# Side-chain changes in a minibinder against a META domain protein

A loop proline sat at the centre of the binding site on the META domain-containing protein from Actinomycetes bacterium, touched by both a helix and a strand of an 85-residue minibinder. All structures and binding effects described here were computed rather than measured.

Target sequence: MRACRLPLHLVAAAALALPLTACGGGPSGGGPGATALTAGPWQAASVRWDGADRPVIEGTVLTLRFDAGGQASGSGGCNTFGGPYALDGGQLRIGPLAATLRACAGPAGANEQEAGYFAALGSVRGLRLAGGLLTLLDARGRTAVTLRRGRLAPIG

Starting binder: DDYAEWVIRNLRRFARKMSRPEARAFLRSMREKLERFRDSDDDGPRYFRNRFRNGDSEFQLYFTMDKREADALLRALERLYRELQ

In silico complex, binder last:
């Protein structure tokens, strides 16, 4: 199993490109508040790309975290990314995202999945949170990314 | 458009951290890609990638827009580009 793993601290360097917008207001309309969203980390279970909802490729780990200061960050399997987010009235906006420029060595499809993940995150306009499942929605209400609560930083 | 306003607000902050020639080149490249999308038959949404440098390292900036959002961003981008003349 070859996973595209990136050190989490590289995400902080990408975030230097975009100043944080303070978006930690009260709970969002339609259910989940900023507290629930920021309680993560989140780990993607599926991503809509190339016209279909696709499970995350075995051997890869796609992550997403929302901090209280208005920054989203994570890994697309090979590259780390960061950028602003805002949650207001049930509307979620992510990006623009800045990411490192490494090519995945594998597994097969990892580069395409990473590009698909970043595209899907950029398409997000809303969310639904229920039962520990975070569903990020595009402008038409279609699922862009489905995530579960992840574990904290890897222990080894 | 709410998303286009979100993007341009963040691009303005980002551009302020570049030298003026770098910011102009970055925004021109982005404008050209948005114009090509506007002129295409593809209704989107379309995924945009724009390279930038931070120190000696190169990064990619990503966002995704449909045609309406892209049109709104183009108008706002023209204003930002003129501000950097």
């Amino acid at each position: 199993m070859r996973a595209c793993r990136l050190p989490l601290h590289l995400v902080a360097a990408a975030a230097l490109a975009l100043p944080l917008t303070a978006c930690g207001g009260g709970p969002s309309g339609g259910g989940p508040g900023a507290t629930a969203l920021t309680a993560g980390p989140w780990q993607a279970a599926s991503v809509r790309w190339d016209g279909a909802d696709r499970p995350v490729i075995e051997g890869t780990v796609l992550t997403l975290r929302f901090d209280a200061g208005g920054q989203a960050s994570g890994s697309g399997g090979c590259n780390t990314f960061g950028g602003p987010y805002a949650l207001d009235g049930g509307q979620l906006r992510i990006g623009p995202l800045a990411a490192t420029l490494r090519a995945c060595a594998g597994p097969a499809g990892a580069n395409e999945q990473e590009a698909g993940y970043f595209a899907a995150l950029g398409s997000v306009r809303g969310l639904r949170l229920a039962g520990g499942l975070l569903t990020l929605l595009d402008a038409r209400g279609r699922t862009a990314v489905t995530l579960r609560r992840g574990r904290l930083a890897p222990i080894g | 458009d709410d998303y286009a306003e979100w993007v341009i607000r963040n691009l303005r902050r980002f551009a302020r951290k570049m030298s003026r020639p770098e910011a102009r080149a970055f925004l021109r490249s982005m404008r050209e890609k948005l114009e090509r999308f506007r002129d295409s038959d593809d209704d989107g949404p379309r995924y945009f990638r724009n390279r930038f440098r931070n120190g000696d390292s190169e990064f990619q900036l990503y966002f995704t827009m449909d045609k309406r959002e892209a049109d709104a961003l183009l108008r706002a981008l023209e204003r930002l580009y003129r501000e950097l003349q």

The binder's first helix lay against target Pro84 to Ala86 and Arg93 to Pro96. Its second strand paired with the backbone of target Leu97 and Ala99, and its third helix reached target Arg125. Each mutant was made from and compared with the baseline, the best design up to that point. Residues belong to the binder unless marked as the target's.

## Gln60Leu+Leu61Pro

With Gln60Leu+Leu61Pro introduced, binding was predicted to weaken sharply. In the second strand, Gln60 had paired backbones with target Ala99 and touched target Leu101, while Leu61 had rested on target Pro96 and Ala98. Both replacements only grazed the target. Proline lacks a backbone NH and may have distorted the strand, though its effect was not isolated.

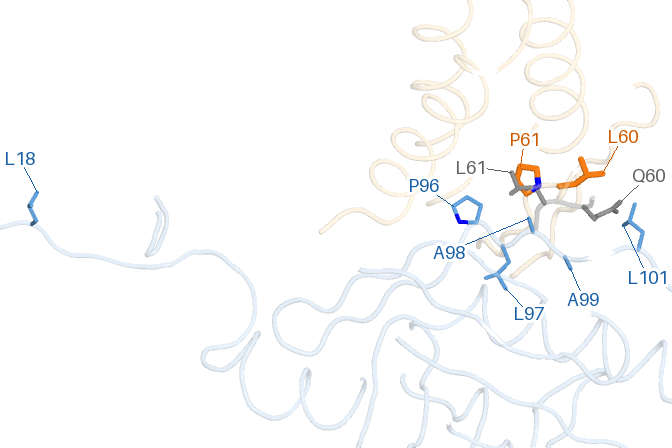
Gln60Leu+Leu61Pro near target Pro96 to Ala99 and Leu101, with old side chains gray, new ones orange and target residues blue. Here and below, any dashes link polar atoms that lie close in one sampled model; a bond that most other predictions lack is treated as absent in the text.

## Arg13Asp+Glu58Lys

Against the baseline, the modelled hold of Arg13Asp+Glu58Lys was about the same, and the pair was not kept. Arg13 in the first helix had made no lasting contact, and Asp13 merely brushed target Leu20 and Thr21. Glu58 in the second strand had leaned on target Leu101, which Lys58 only skimmed. Neither original charge had a salt bridge to the target, perhaps explaining the tolerance.

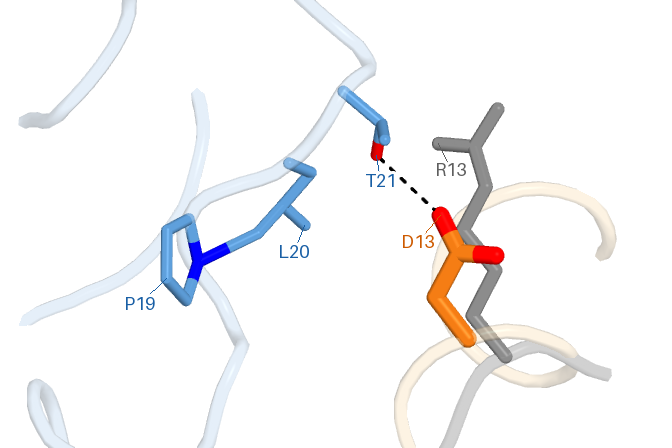
Arg13Asp beside target Pro19, Leu20 and Thr21.

## Tyr3Phe+Phe14Trp

The computed verdict on Tyr3Phe+Phe14Trp, both in the first helix, was strongly unfavorable. Tyr3 had lain against target Arg93 and Arg125 and hydrogen-bonded to the backbone of target Ile94. The binder shifted, leaving Phe3 on target Pro96 and giving position 14 a new contact with target Ala98. Losing the tyrosine hydroxyl may have freed an anchor.

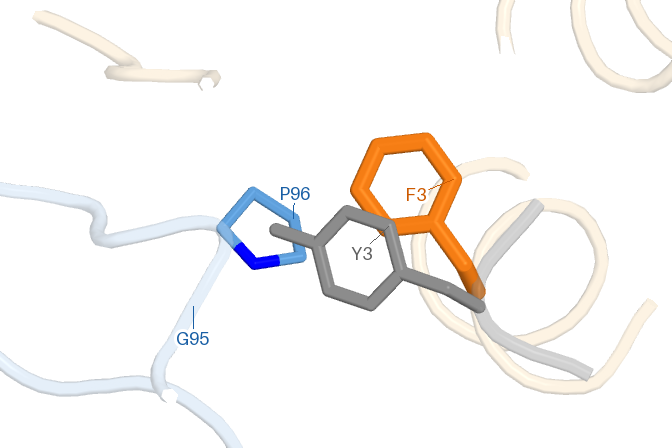
Tyr3Phe near target Gly95 and Pro96, with the old binder laid onto the new pose.

## Gln60Glu+Glu69Asn

Gln60Glu+Glu69Asn was expected to fall far short of the baseline. Glu60 kept the glutamine's contacts, but neutral Asn69 in the third helix lost the salt bridge to target Arg125. Hydrogen bonds from Tyr3 to target Ile94 and from Thr64 to target Arg125 also disappeared. The missing charge pair was a plausible cause, although the new charge at 60 could have contributed.

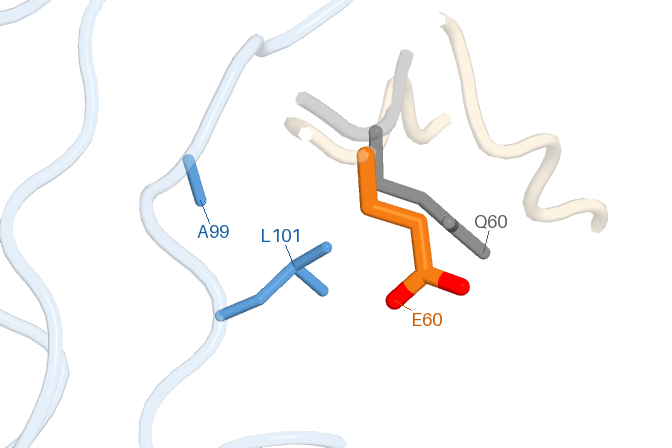
Gln60Glu with target Ala99 and Leu101.

## Leu11Gln+Phe59Leu

Predicted binding dropped steeply with Leu11Gln+Phe59Leu. Phe59 in the second strand had covered target Ala99 and Thr100, while Leu11 in the first helix had no stable target contact. The mutant could not be placed reliably on the target, so contacts offered no explanation.

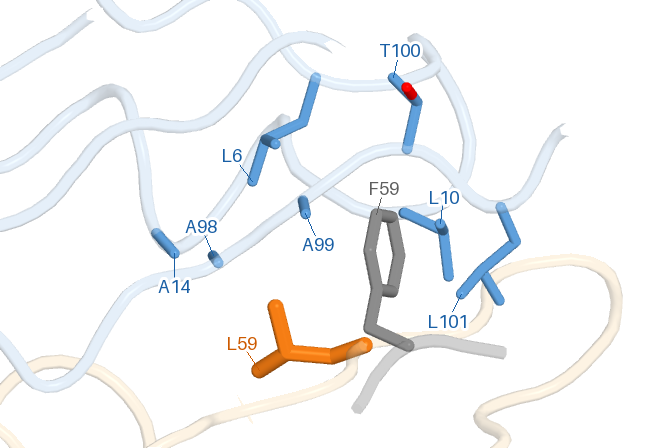
Phe59Leu with target residues including Ala98 to Leu101.

## Lys17Glu+Glu69Trp

Introducing Lys17Glu+Glu69Trp weakened modelled binding greatly. Position 17 in the first helix had no settled target contact in either form. Trp69 gave up the salt bridge to target Arg125 and found no substitute. The binder moved, and Tyr3 and Thr64 again lost their bonds to target Ile94 and Arg125, suggesting that the acid at 69 steadied this end of the interface.

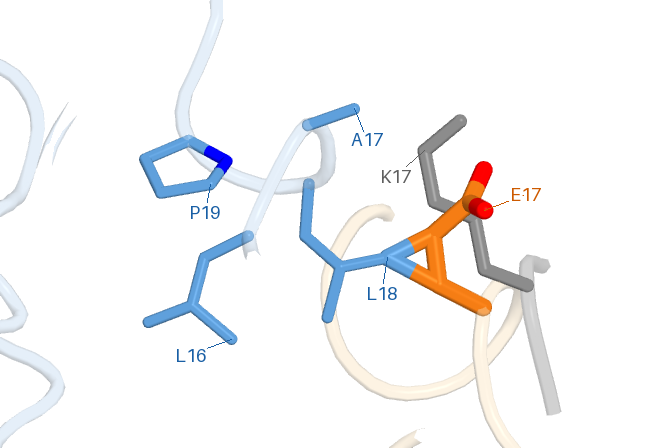
Lys17Glu near target Leu16 to Pro19.

## Phe52Leu+Thr64Val

The predicted grip of Phe52Leu+Thr64Val was looser than the baseline's. In the first strand, Leu52 lost the ring's contact with target Ala98. In the second, Val64 stayed against target Gly122 and Ser123 but lacked the hydroxyl to bond with the backbone of target Ala119. Either loss could have mattered, and Tyr3 and Trp6 also lost hydrogen bonds.

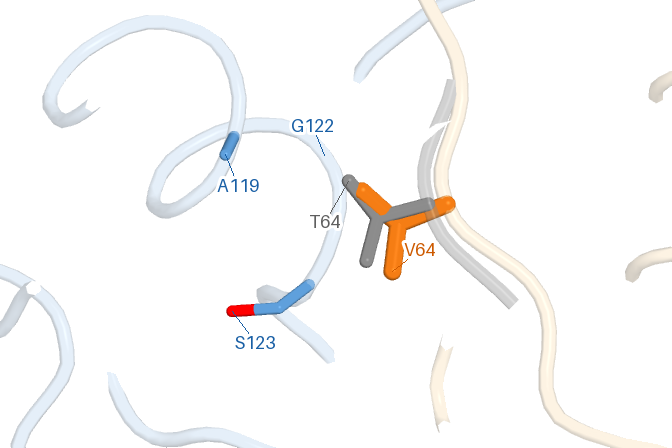
Thr64Val beside target Ala119, Gly122 and Ser123.

## Trp6Phe+Phe59Leu

The prediction for Trp6Phe+Phe59Leu was favorable, and this mutant became the baseline. In the first helix, Phe6 gave up tryptophan's hydrogen bond to target Gly95, retained contact with target Pro84, Tyr85, Ala86 and Arg93, and added target Ile94. Leu59 covered target Ala99 and Thr100 as Phe59 had. The smaller ring at 6 may have fitted better, but neither change was tested alone. The result also pointed to Leu11Gln as the likelier problem in the earlier pairing, perhaps through an effect on the fold.

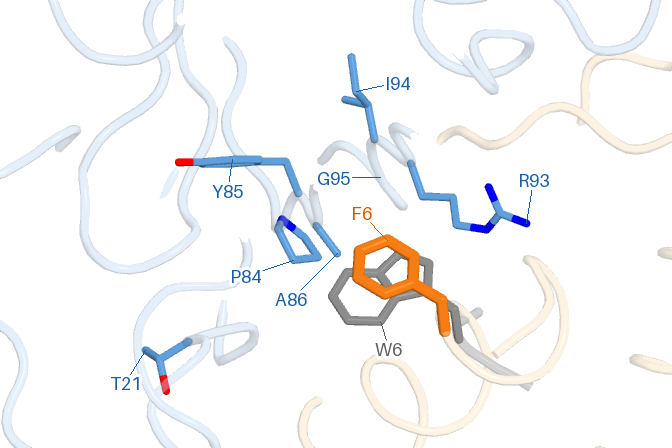
Trp6Phe among target Pro84 to Ala86 and Arg93 to Gly95.

## Lys33Asn+Arg36Glu

Lys33Asn+Arg36Glu was expected to roughly equal the baseline and was not carried forward. Both positions lay in the second helix and made no sustained target contact before or after, consistent with the indifference to their charge.

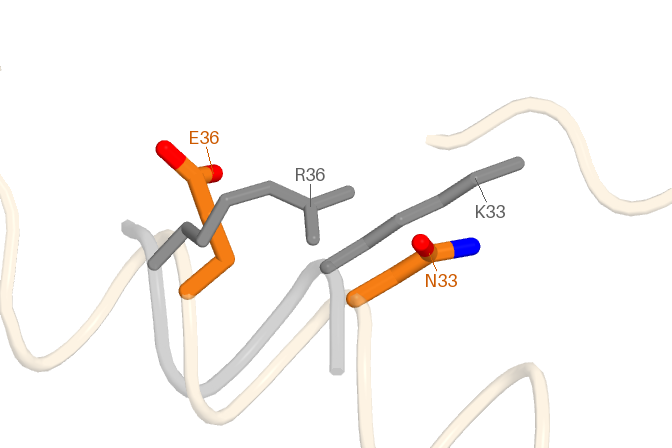
Lys33Asn+Arg36Glu, with no target residue close enough to draw.

## Arg51Glu+Asn54Ser

Computed binding went down sharply with Arg51Glu+Asn54Ser. In the first strand, Arg51 had brushed target Leu101 and Asn54 had rested on target Ala17, and neither replacement kept its contact. Farther away, Tyr3 lost its bond to target Ile94 and Asn10 left target Pro96. The small local losses did not readily explain so large an effect.

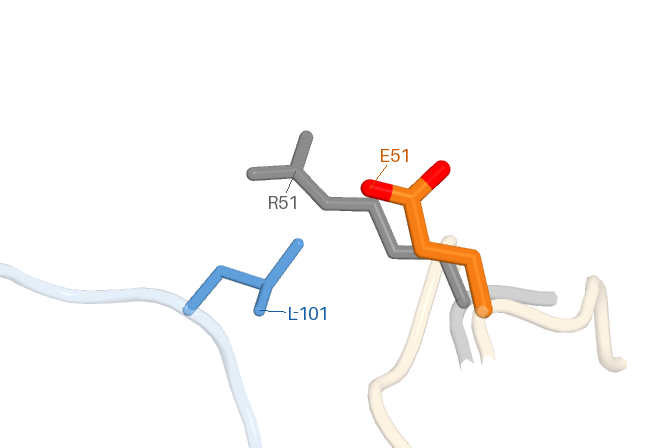
Arg51Glu near target Leu101.

## Tyr3Glu+Leu61Ala

With Tyr3Glu+Leu61Ala in the binder, binding was predicted to weaken severely. No dependable placement emerged, so the new contacts were unknown. The changes removed the ring that had lain on target Arg93 and Arg125 and most of the side chain covering target Pro96 and Ala98, plausibly undermining two patches at once.

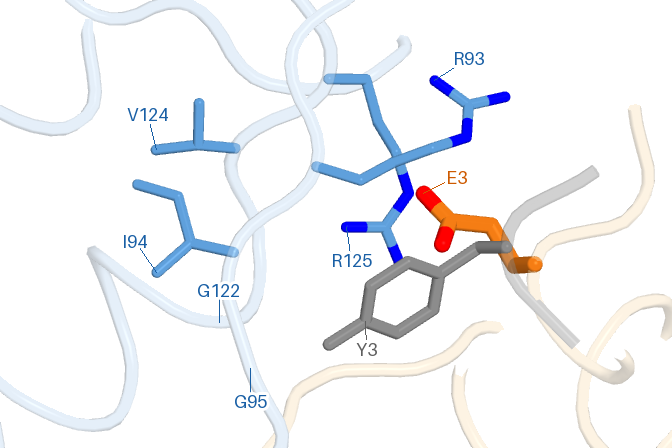
Tyr3Glu near target Arg93, Ile94 and Arg125, with the mutant laid onto the earlier design's pose.

## Asp2Glu+Asn10Met

Judged against the baseline, Asp2Glu+Asn10Met had a much looser modelled hold. Asp2, in the opening loop, had grazed target Arg93, and Glu2 did not. Asn10 in the first helix had touched target Pro84 and Pro96, whereas Met10 kept only the latter. The binder shifted, and Phe6 and Tyr62 lost some packing, possibly because methionine was too long for this spot.

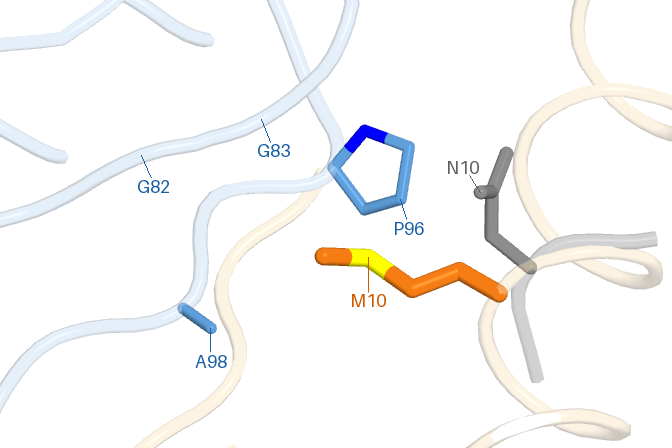
Asn10Met near target Gly83, Pro96 and Ala98, with the old binder laid onto the new pose.

## Asn10Asp+Phe63Trp

For Asn10Asp+Phe63Trp, the computed call was unfavorable. Asp10 kept target Pro84 and gained a hydrogen bond to target Gln71 but left target Pro96, which both the old and new rings at second-strand position 63 touched. In the altered pose, Tyr3 bonded to target Gly95 instead of Ile94 and left target Arg125. The new contacts apparently did not make up for the old.

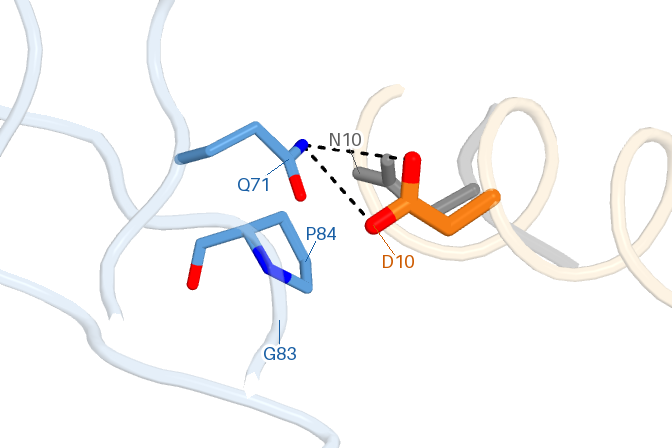
Asn10Asp near target Gln71, Gly83 and Pro84, with the old binder laid onto the new pose.

## Phe52Tyr+Leu59Ile

Phe52Tyr+Leu59Ile was expected to fall short of the baseline. Tyr52 lost contact with target Ala98, Ile59 moved onto that residue from target Ala99 and Thr100, and Leu61 came off target Pro96. Isoleucine branches closer to the backbone than leucine and may have disturbed the strand's packing, though Tyr52 could have shared responsibility.

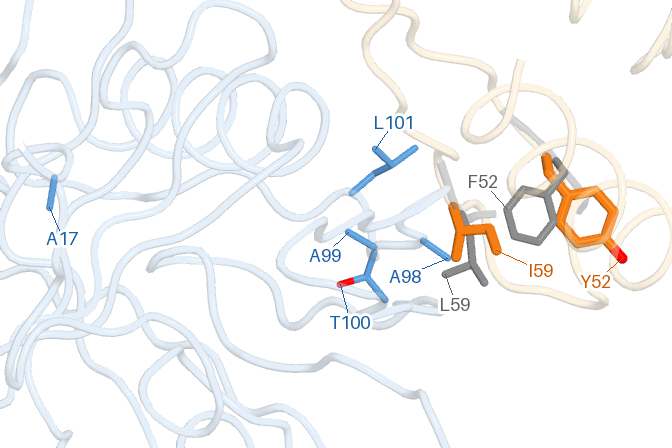
Phe52Tyr+Leu59Ile near target Ala98 to Leu101.

## Ser29Lys+Tyr62Leu

Predicted binding went up with Ser29Lys+Tyr62Leu, which became the baseline. Position 29 in the second helix stayed out of the interface. In the second strand, Leu62 preserved the backbone pairing with target Leu97 and the packing against target Leu97 and Phe118, but released target Ala99. Gln60 then settled on that alanine and bonded to the backbone of target Thr100, while Phe52 left target Ala98. The smaller leucine may have made room for Gln60, although a contribution from Lys29 was not excluded.

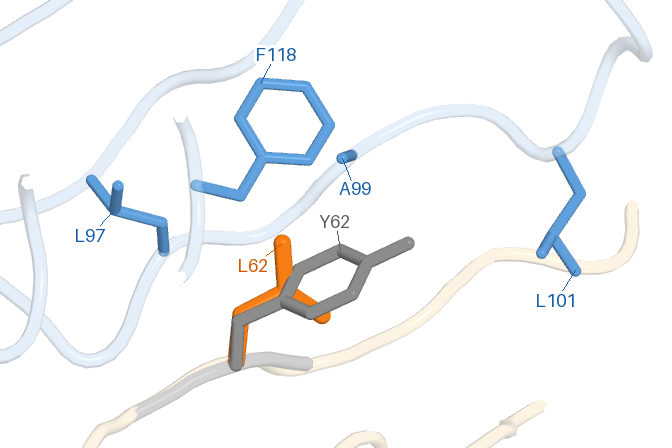
Tyr62Leu among target Leu97, Ala99, Leu101 and Phe118.

## Val7Leu+Gln60Leu

Once Val7Leu+Gln60Leu was introduced, computed binding weakened greatly. Val7 in the first helix had touched target Pro96, and Gln60 had engaged target Ala99 to Leu101. The mutant's placement was too uncertain to read contacts from. Crowding at 7 and the loss of a hydrogen-bonding amide at 60 were both possible causes.

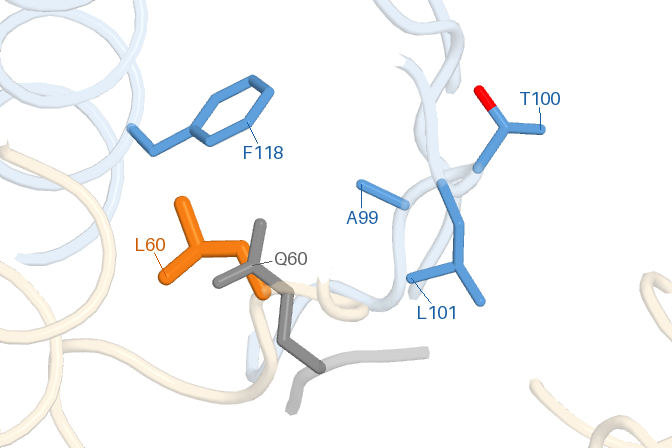
Gln60Leu with target Ala99, Thr100, Leu101 and Phe118.

## Phe6Ile+Leu59Thr

Compared with the baseline, Phe6Ile+Leu59Thr held the target more loosely in the prediction. Ile6 traded the ring's broad packing for glancing contact with target Pro84, Gly95 and Pro96. Thr59 only skimmed target Ala99 and Leu101, where leucine had covered target Ala99 and Thr100. Tyr3 and Thr64 also lost hydrogen bonds. The smaller, beta-branched side chains probably filled these patches poorly.

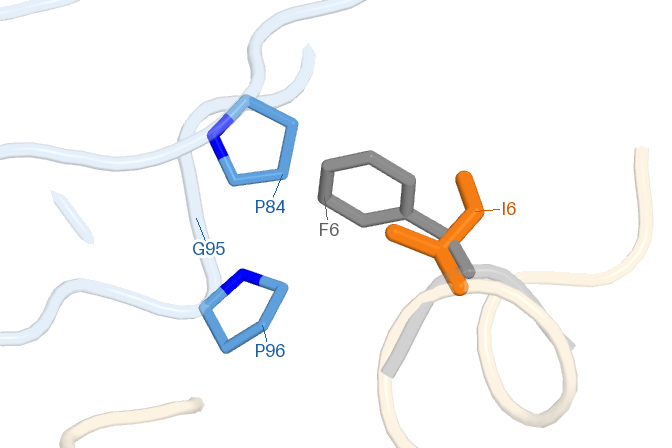
Phe6Ile near target Pro84, Gly95 and Pro96, with the old binder laid onto the new pose.

## Trp6Phe+Ser29Lys+Phe59Leu+Tyr62Leu

The best design carried these four changes. It was predicted to bind far better than the start, with a confidently modelled interface.

Final binder: DDYAEFVIRNLRRFARKMSRPEARAFLRKMREKLERFRDSDDDGPRYFRNRFRNGDSELQLLFTMDKREADALLRALERLYRELQ

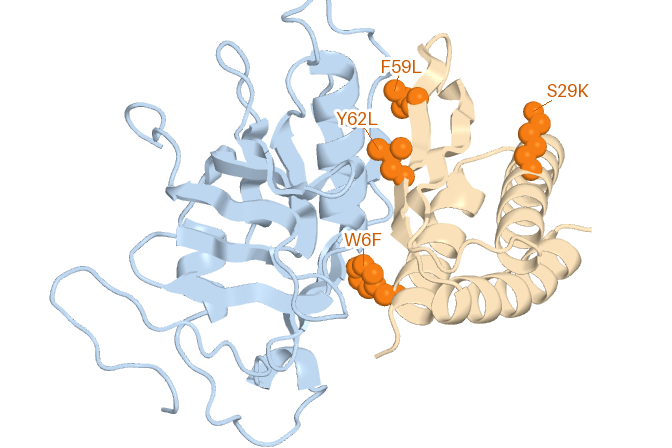
The final complex, with the target pale blue, the binder pale orange and side chains that differ from the start as orange spheres.

The predictions favored a binder strand paired with the backbone of target Leu97 and Ala99, carrying leucines at 59, 61 and 62 around a hydrogen-bonding Gln60. In the first helix, they favored a ring with a hydroxyl at 3, a phenyl ring at 6, and compact Val7 and Asn10 beside target Pro96. Tyr47 against target Phe118, a hydroxyl at 64 for target Ala119, and acids at 1 and 69 for target Arg93 and Arg125 completed the modelled interface. The second helix tolerated the changes tried there.

Because changes came in pairs, the warnings remained inferences. The predictions disfavored mutants that put proline in the pairing strand, replaced Tyr3, Asn10 or Gln60, shrank Leu61, placed beta-branched residues at 6 or 59, or removed the hydroxyl at 64 or the acid at 69. Leu11, Arg51 and Asn54 also merited caution despite having little or no target contact.